The antibody Fv covered a surface of the iron transporter FeoA, from the Terrabacteria group, formed by two helical stretches and the strands beside them. Hydrophobic side chains lay there among arginines, lysines and asparagines.

Target sequence: MYLCDGTVGNSYKVKEIKLPINIEKRLEALGMTQGTPIEVLNSKGHGILIVKIRGTRFALGRNITKNILVG

Starting design: VH: QVQLVQSGAEVKKPGSSVKVSCKASGGTFGTYFISWVRQAPGQGLEYLGEVAIVNGKANYNKKFKGRVTITADKSTSTAYMELSSLRSEDTAVYYCARDSDDDDPLFLSFGYWGQGTMVTVSS VL: DVVMTQSPLSLPVTLGQPASISCRSSQSLVDSNGNLYLNWFQQRPGQSPRRLIYKGSNLDSGVPDRFSGSGSGTDFTLKISRVEAEDVGVYYCMQNYGLSPTFGQGTKLEIK

Folding the sequences together gives this model.
Amino acid sequence: MYLCDGTVGNSYKVKEIKLPINIEKRLEALGMTQGTPIEVLNSKGHGILIVKIRGTRFALGRNITKNILVG
Amino acid sequence: QVQLVQSGAEVKKPGSSVKVSCKASGGTFGTYFISWVRQAPGQGLEYLGEVAIVNGKANYNKKFKGRVTITADKSTSTAYMELSSLRSEDTAVYYCARDSDDDDPLFLSFGYWGQGTMVTVSS
Amino acid sequence: DVVMTQSPLSLPVTLGQPASISCRSSQSLVDSNGNLYLNWFQQRPGQSPRRLIYKGSNLDSGVPDRFSGSGSGTDFTLKISRVEAEDVGVYYCMQNYGLSPTFGQGTKLEIK
């Protein structure tokens, strides 16, 4: 499943990032690597998810979250 | 409303360094990158690099790696670009840029731009 | 680096007439999901660049609908359906797909 379809209150593990290498590098800089747990904290409308990665909260848009395969 | 306010114009001698600041304010989300782009007089636009405000991690255009250092201060939401070993060819307006809140912030399509900082290098 | 090539570099236009600016990339700017990594900017004399279009065809907020972007793969076009006096400036395409964003050389739009 993709992160954009994640349920608020659940955690998922990153399987694959299907984005251009420059965006992948930025996600890695923010702490998102294969196998990292991502907690979905909230949905803020306009397709924006609030997630928690390694204790830090981030806002991610749908064009990012629809391309992150999770399990 | 996202705003990017840059430090004032600089006049520098060849061989010296310049450090330009870019303070970001406004917007509804705090996770973003600040990018630096320059424009020599009468010329086009050239990307220098970017920095994550949250942790100061930077990526550079390989053309400038070794001469440019891009840093951030999370507490003031300010990015800095320092260019060393200045030459007359480095005379340019230096811009910072970031994405708008309506974009995915990691795509860097440069929805907002600072006002620019003129750096003049002359002997 | 991805090379972006614009044409024409100088574009004199009569007020009220259409204008068209082409941009070609050295590699495809479309990802496997169909996302397009091509943007257009306007720079009026003495001003910072302003984003007009992102993702190939999406108008930025406050941009008049006489501007449109089209194209796919490696060939892209910015169109102005009716040029107005405030459209004078330099127009840049930019790719944000590669490791470093790169810009076309610019197209200077002037009123004849």
């Amino acid at each position: 499943m993709y992160l954009c379809d994640g349920t608020v209150g659940n955690s998922y593990k990153v399987k694959e990032i299907k984005l251009p290498i420059n965006i992948e590098k930025r996600l890695e800089a923010l702490g998102m690597t294969q196998g990292t747990p991502i907690e979905v904290l909230n949905s803020k409308g306009h397709g924006i998810l609030i997630v928690k990665i390694r204790g830090t909260r981030f806002a991610l848009g749908r064009n990012i979250t629809k391309n992150i395969l999770v399990g | 409303q996202v705003q990017l306010v840059q430090s004032g114009a600089e006049v520098k001698k060849p061989g010296s360094s310049v450090k330009v600041s870019c303070k970001a304010s406004g917007g509804t989300f705090g996770t973003y990158f600040i990018s630096w782009v320059r424009q020599a007089p009468g010329q086009g636009l050239e990307y220098l690099g970017e920095v994550a405000i949250v942790n100061g991690k930077a990526n550079y255009n390989k053309k400038f790696k070794g001469r440019v250092t891009i840093t951030a201060d999370k507490s003031t939401s300010t990015a800095y670009m320092e260019l060393s070993s200045l030459r007359s060819e480095d005379t340019a307006v230096y811009y910072c840029a970031r994405d708008s809140d309506d974009d995915d912030p990691l795509f860097l399509s440069f929805g907002y731009w600072g006002q620019g900082t003129m750096v003049t290098v002359s002997s | 680096d991805v090379v972006m090539t614009q044409s024409p570099l100088s574009l004199p236009v009569t007020l009220g007439q259409p204008a068209s600016i082409s941009c070609r990339s050295s590699q495809s700017l479309v990802d496997s999901n169909g996302n397009l990594y091509l943007n257009w900017f306007q720079q009026r004399p003495g001003q910072s660049p302003r984003r007009l279009i992102y993702k190939g065809s999406n108008l930025d907020s406050g941009v008049p609908d006489r501007f449109s972007g089209s194209g796919s793969g490696t060939d892209f076009t910015l169109k102005i359906s009716r040029v107005e006096a405030e459209d004078v400036g330099v127009y840049y395409c930019m790719q944000n797909y590669g490791l470093s964003p790169t810009f076309g050389q610019g197209t200077k739009l002037e009123i004849k």

All structures and binding effects here were computed, so experiments might show something different. Binder residues are marked HC (heavy chain) or LC (light chain), and unmarked residues belong to the target. Numbering is sequential along each chain rather than by an antibody scheme.

## Mutant 1

HC D102I + LC N96F greatly improved predicted binding and became the current lead. HC position 102, in CDR-H3, made no steady target contact with either residue. In CDR-L3, LC Asn96 had hydrogen-bonded through its backbone to Asn22, which the phenylalanine only grazed. These contacts did not explain the gain.

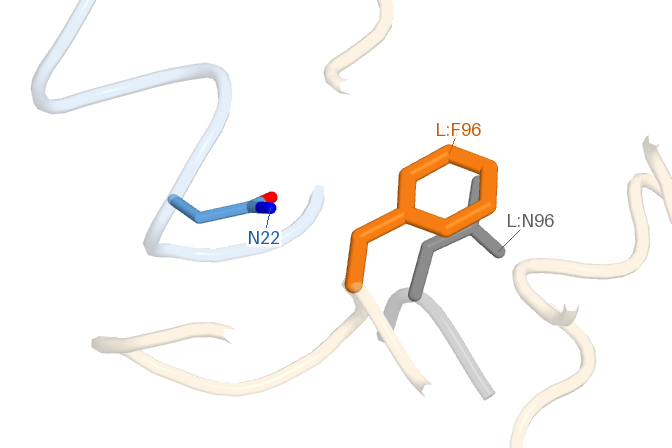
LC N96F beside target Asn22, with the old side chain gray, the new one orange and the target blue. In every panel, a dashed line is a polar contact in that particular model; the text follows the consensus of the predictions, so the two can differ.

## Mutant 2

HC E50Y + HC N55R + HC D99I + HC L106D reduced predicted binding and was discarded. HC Glu50 and HC Asp99 had both formed salt bridges with Arg26, which their neutral replacements could not do. HC Leu106 had nestled against Leu27, Leu30, Leu60 and Ile64, a greasy patch that aspartate failed to engage. HC Arg55 also brought positive charge near Arg54. Any of these changes could have contributed.

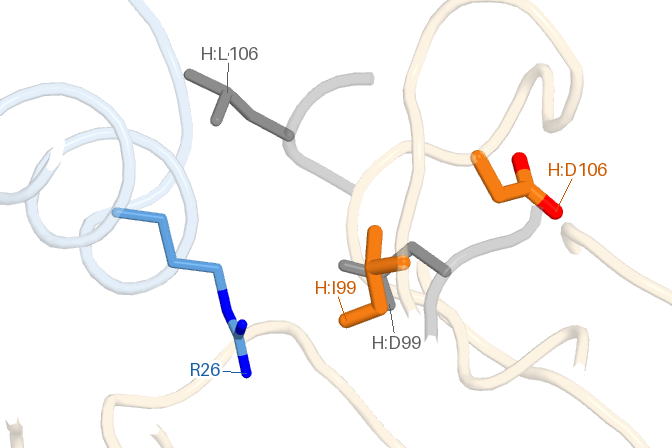
HC L106D + HC D99I near target Arg26, with the old binder laid onto the new pose.

## Mutant 3

HC N55W + LC N33L left predicted binding essentially unchanged and was not kept. In CDR-H2, HC Trp55 traded a hydrogen bond to the Ala29 backbone for one to the Leu30 backbone, and lay against Leu30, Arg54 and Thr56. In CDR-L1, LC Leu33 still touched Lys66 but lost the hydrogen bond to Asn67. Gain and loss may have cancelled.

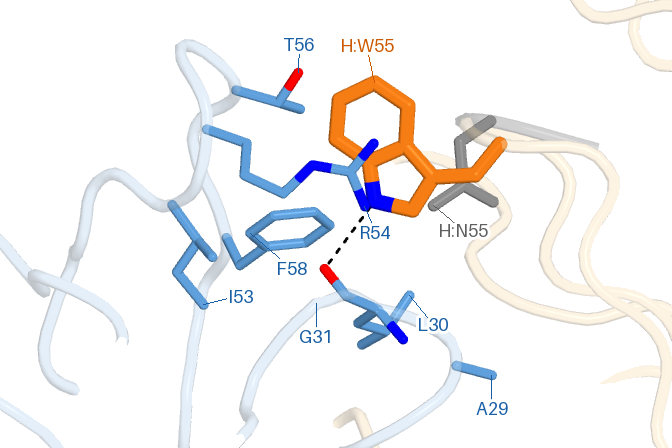
HC N55W among target Ala29, Leu30, Arg54 and Thr56.

## Mutant 4

HC Y32L + HC N59Q was predicted to be harmful, so the current lead stood. HC Leu32, in CDR-H1, reached Leu30 and Phe58, whereas the tyrosine had lacked a steady partner. HC Gln59 rested on Lys25 as the asparagine had. The contacts offered no clear reason for the decline.

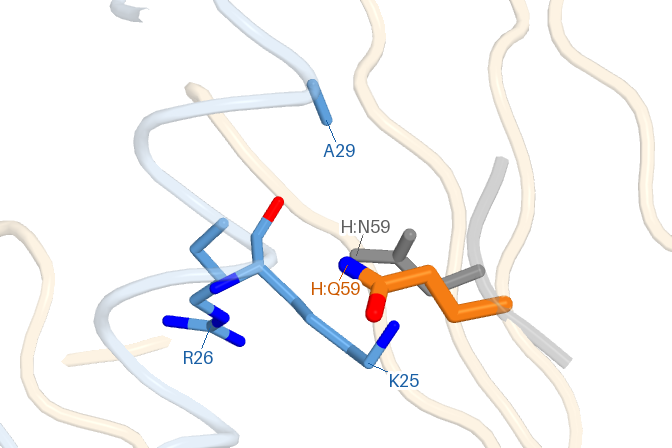
HC N59Q beside target Lys25, Arg26 and Ala29.

## Mutant 5

HC N59G + LC N33G was less likely to bind than the current lead, by the model. HC Asn59 had touched Lys25, while LC Asn33 had met Lys66 and hydrogen-bonded to Asn67. Glycine, lacking a side chain, kept none of these contacts and may also have loosened the backbone.

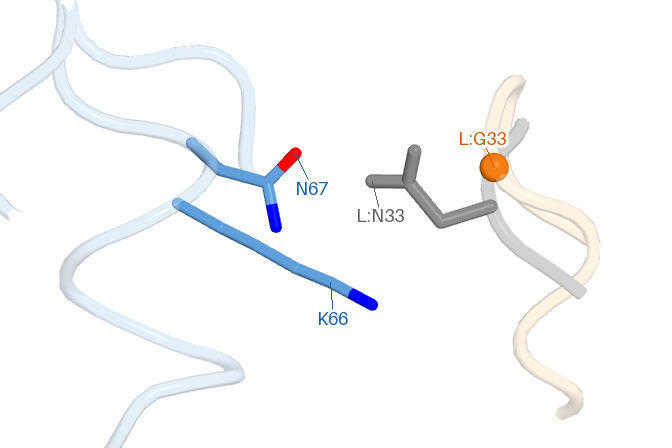
LC N33G beside target Lys66 and Asn67.

## Mutant 6

HC I102D + HC P105K + HC S109T + LC N35D was predicted to be harmless but was not adopted. HC Pro105 had rested on Ala59, whereas the lysine merely brushed Arg26, and the other new residues made little or no contact. Nearby, HC Asp103 gained a salt bridge to Lys44 and a backbone hydrogen bond to Gly61, perhaps in compensation. HC Ile102 appeared dispensable.

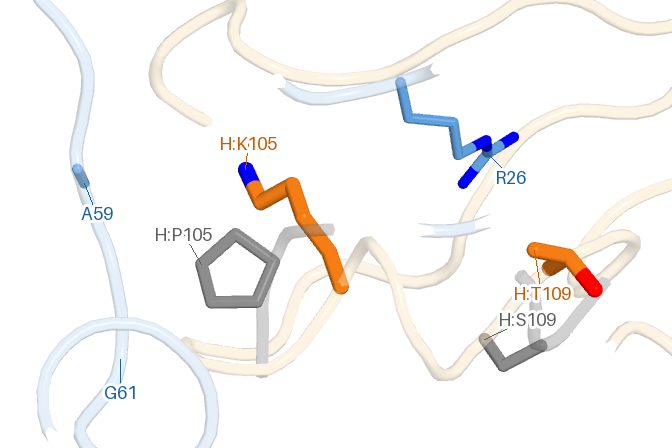
HC P105K + HC S109T near target Arg26, Ala59 and Gly61.

## Mutant 7

HC F29M + HC F33E + HC D99E + HC F107L sharply reduced predicted binding. The mutant could not be placed reliably, so its contacts were unknown. In the current lead, HC Phe29 covered Ile48, Ile50 and Ala59; HC Phe33 covered Arg26, Ala29 and Leu30; and HC Phe107 covered Ile23, Asn63 and Ile64. Removing these rings probably cost hydrophobic packing, while lengthening HC Asp99 may have strained its salt bridge with Arg26.

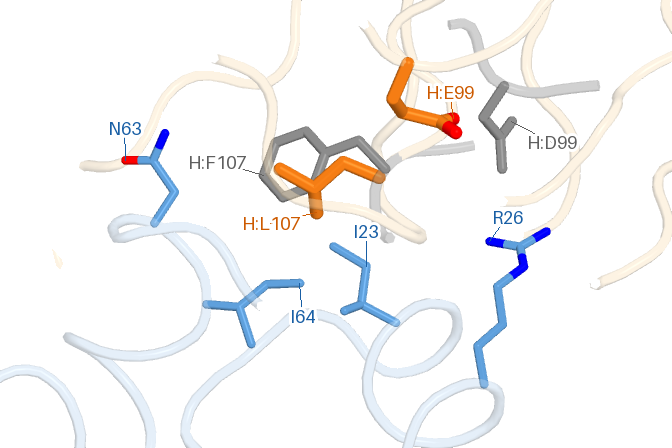
HC F107L + HC D99E with target Ile23, Arg26, Asn63 and Ile64.

## Mutant 8

With HC F33W + HC L106W, predicted binding was reduced. HC Trp33 kept the phenylalanine's partners, and HC Trp106 kept the leucine's while also reaching Phe58 and the Ala29 backbone. The richer contacts did not account for the result, though the bulky rings may have fitted less comfortably.

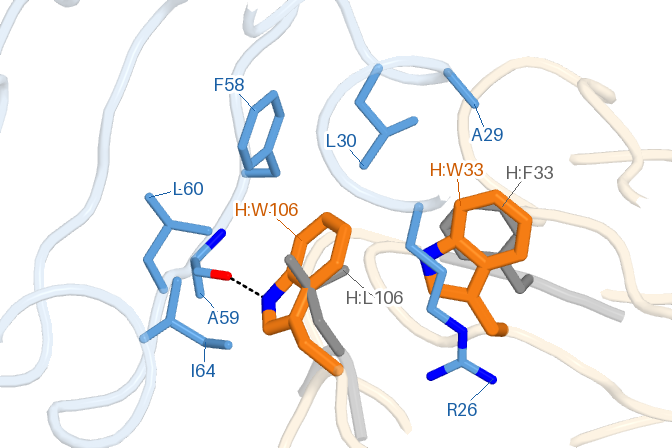
HC L106W + HC F33W against target Arg26, Leu30, Phe58 and Ala59.

## Mutant 9

HC L106F + LC G98D was predicted to be harmful. LC Asp98 gained a backbone hydrogen bond to Asn22. However, HC Phe106 lost both the leucine's hydrophobic contacts and its backbone hydrogen bond to Arg26, and HC Phe107 slipped off Ile64. This suggested that the patch required a particular shape as well as hydrophobicity.

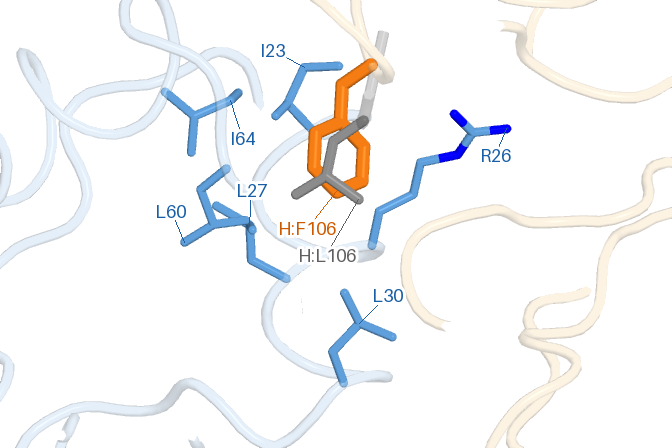
HC L106F with target Arg26, Leu27, Leu30, Leu60 and Ile64.

## Mutant 10

HC I102D + HC F110L + LC Y37F + LC L99E improved predicted binding and became the current lead, with LC Phe96 retained. LC Leu99 had simply leaned on Ile21 and Lys25; glutamate kept the Ile21 contact and paired its negative charge with Lys25. LC Phe37 touched Ile23 as well as Pro20, nonpolar partners suited to a ring without a hydroxyl.

HC Asp102 only skimmed Ile48 and HC Leu110 had no steady contact, but elsewhere in CDR-H3, HC Pro105 reached Ile48, HC Leu106 reached Phe58, and the HC Phe107 backbone hydrogen-bonded to Arg26. The new salt bridge was a plausible contributor, although no substitution was tested alone.

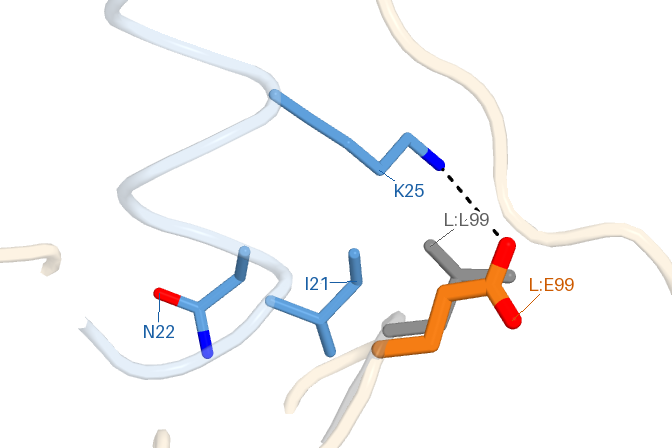
LC L99E beside target Ile21, Asn22 and Lys25.

## Mutant 11

LC N33E + LC F37V reduced predicted binding relative to the new lead. LC Glu33 exchanged the Asn67 hydrogen bond for a salt bridge with Lys66. The small LC Val37 lost Pro20 and Ile23, and heavy-chain contacts with Ile48, Arg57 and Phe58 also disappeared. The added charge pair apparently could not offset these losses.

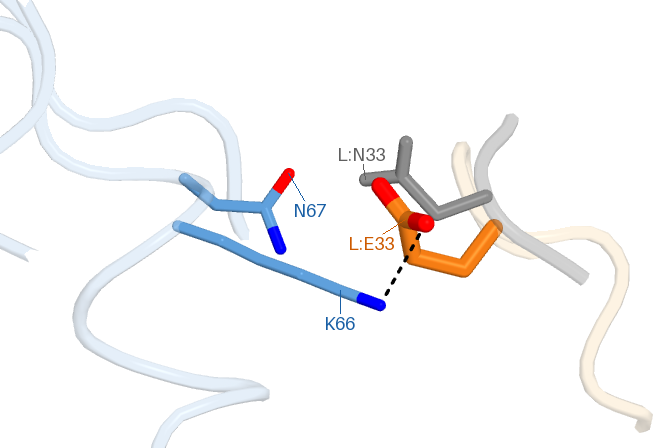
LC N33E beside target Lys66 and Asn67.

## Mutant 12

HC F33D + HC N59Q + LC N35A + LC Y97D was far less likely to bind, by the model. No dependable structure of the complex emerged. Previously, HC Phe33 had lain over Arg26, Ala29 and Leu30, HC Asn59 on Lys25, LC Asn35 on Asn63 and LC Tyr97 on Pro20. Replacing aromatic rings with aspartates, which are costly to bury, was a likely cause.

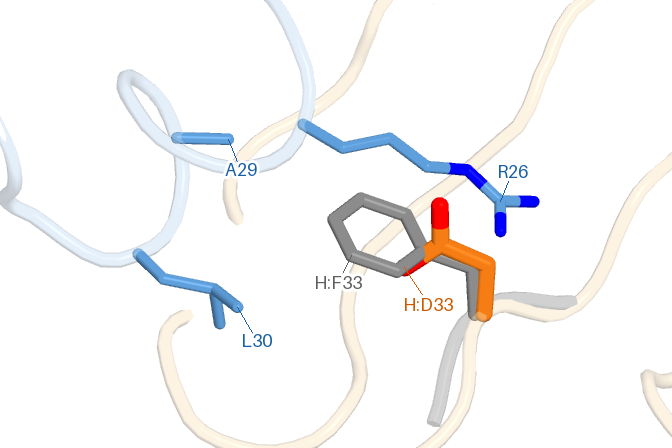
HC F33D near target Arg26, Ala29 and Leu30, with the mutant laid onto the earlier design's pose.

## Mutant 13

HC P105Y + LC F37Y + LC F96Y + LC Y97F was predicted to be harmful. The substituted light-chain positions all kept their partners. HC Tyr105 held Ala59 but traded Ile48 for Leu60, while HC Leu106 lost Phe58 and LC Asn35 lost Asn63. Proline's rigid ring may have helped position CDR-H3, though its removal had been tolerated in mutant 6.

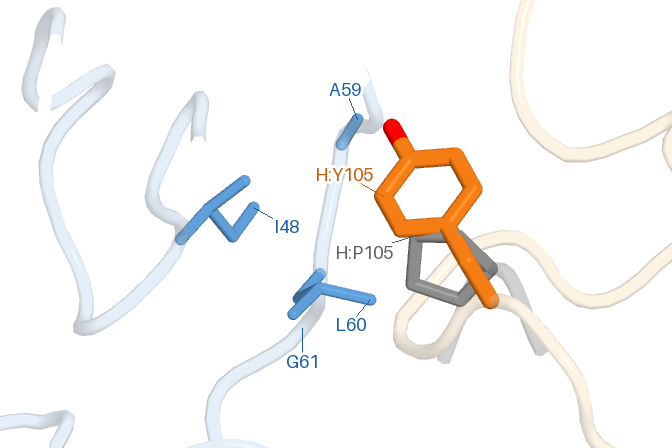
HC P105Y near target Ile48, Ala59, Leu60 and Gly61.

## Mutant 14

Predicted binding was reduced by LC F37I + LC E99G. LC Ile37 retained Pro20 but not Ile23. LC Gly99 made a backbone hydrogen bond to Asn22, yet gave up Ile21 and the Lys25 salt bridge. Heavy-chain contacts were both gained and lost, leaving the light-chain losses as the simplest explanation.

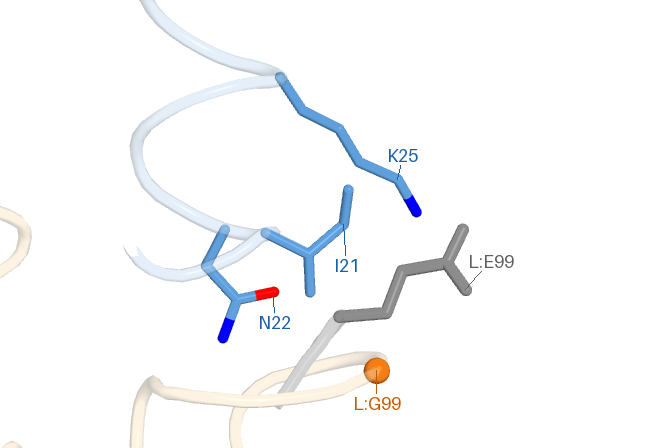
LC E99G beside target Ile21, Asn22 and Lys25.

## Mutant 15

HC L106G + LC F37Y + LC F96Y + LC E99L made binding less likely, by the model. HC Gly106 vacated Leu27, Leu30, Phe58 and Leu60, and LC Leu99 touched Lys25 without pairing with its charge. LC Tyr37 kept its contacts, while LC Tyr96 lost the hydrogen bond to Asn22. New backbone hydrogen bonds from CDR-L3 to Ile21 and Asn22 seemed insufficient compensation.

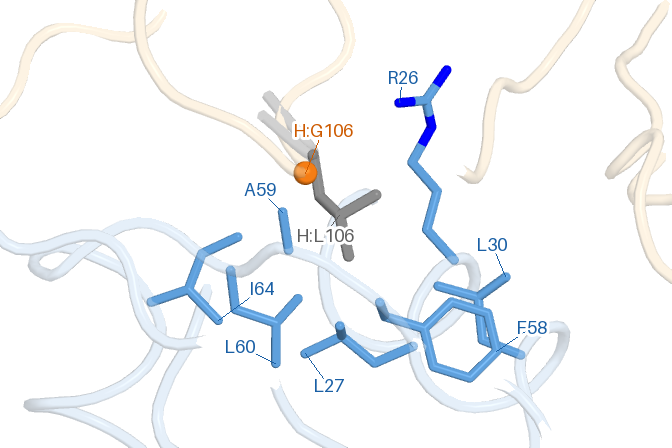
HC L106G with target Arg26, Leu27, Leu30, Phe58 and Leu60.

## Mutant 16

HC N55W + LC F37I left predicted binding about unchanged, and the current lead stayed. HC Trp55 again moved the hydrogen bond from Ala29 to Leu30, and spread over Leu30, Arg54, Thr56 and Phe58. LC Ile37 lost Ile23 and scarcely reached Pro20. As in mutant 3, the tryptophan may have balanced a light-chain loss.

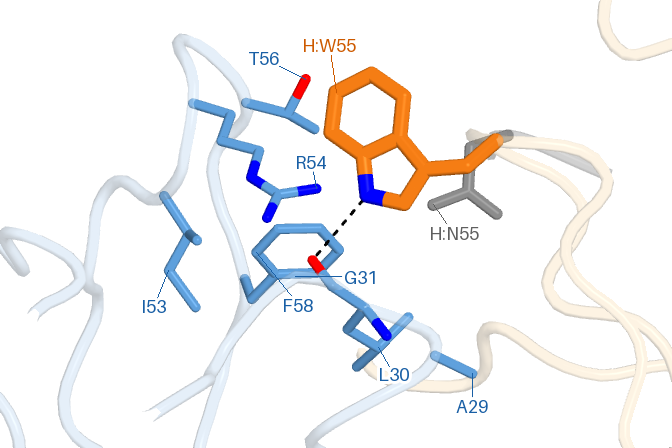
HC N55W among target Leu30, Arg54, Thr56 and Phe58.

## The final design

Mutant 10 was the best overall, with predicted binding greatly improved over the start. It carried HC F110L + LC Y37F + LC N96F + LC L99E, since HC position 102 had returned to aspartate.

Final sequence: VH: QVQLVQSGAEVKKPGSSVKVSCKASGGTFGTYFISWVRQAPGQGLEYLGEVAIVNGKANYNKKFKGRVTITADKSTSTAYMELSSLRSEDTAVYYCARDSDDDDPLFLSLGYWGQGTMVTVSS VL: DVVMTQSPLSLPVTLGQPASISCRSSQSLVDSNGNLFLNWFQQRPGQSPRRLIYKGSNLDSGVPDRFSGSGSGTDFTLKISRVEAEDVGVYYCMQFYGESPTFGQGTKLEIK

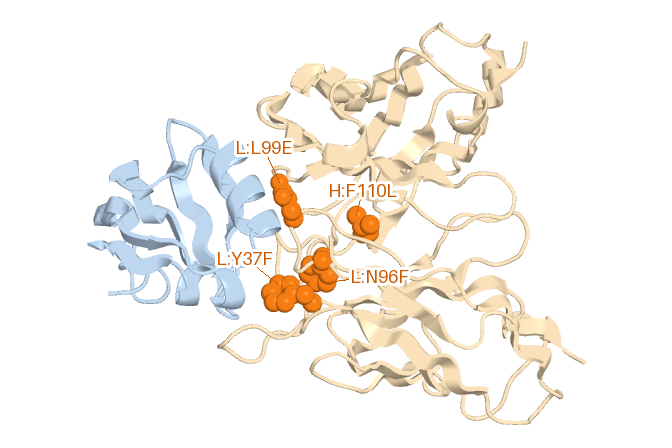
The final complex, with the target pale blue, the binder pale orange and side chains that differ from the start as orange spheres.

## What the predictions favored

The predictions favored a binder that met the target's basic helix with acids and its nonpolar patches with closely fitting hydrophobic side chains. HC Glu50 and HC Asp99 paired with Arg26, and LC Glu99 with Lys25. HC Leu106 filled the patch around Leu27 and Leu30, supported by HC Phe29, HC Phe33, HC Pro105 and HC Phe107. Aromatic LC Phe37 and LC Tyr97 covered Pro20, while HC Asn59 and LC Asn33 supplied small polar side chains near Lys25 and Asn67. LC Phe96 accompanied the largest gain, for reasons the contacts left unclear.

Because substitutions came in groups, these preferences remained inferences. The predictions argued against replacing HC Leu106 with anything tiny, aromatic or acidic, putting an acid at HC position 33, removing the salt bridges, or trimming contacting side chains to glycine.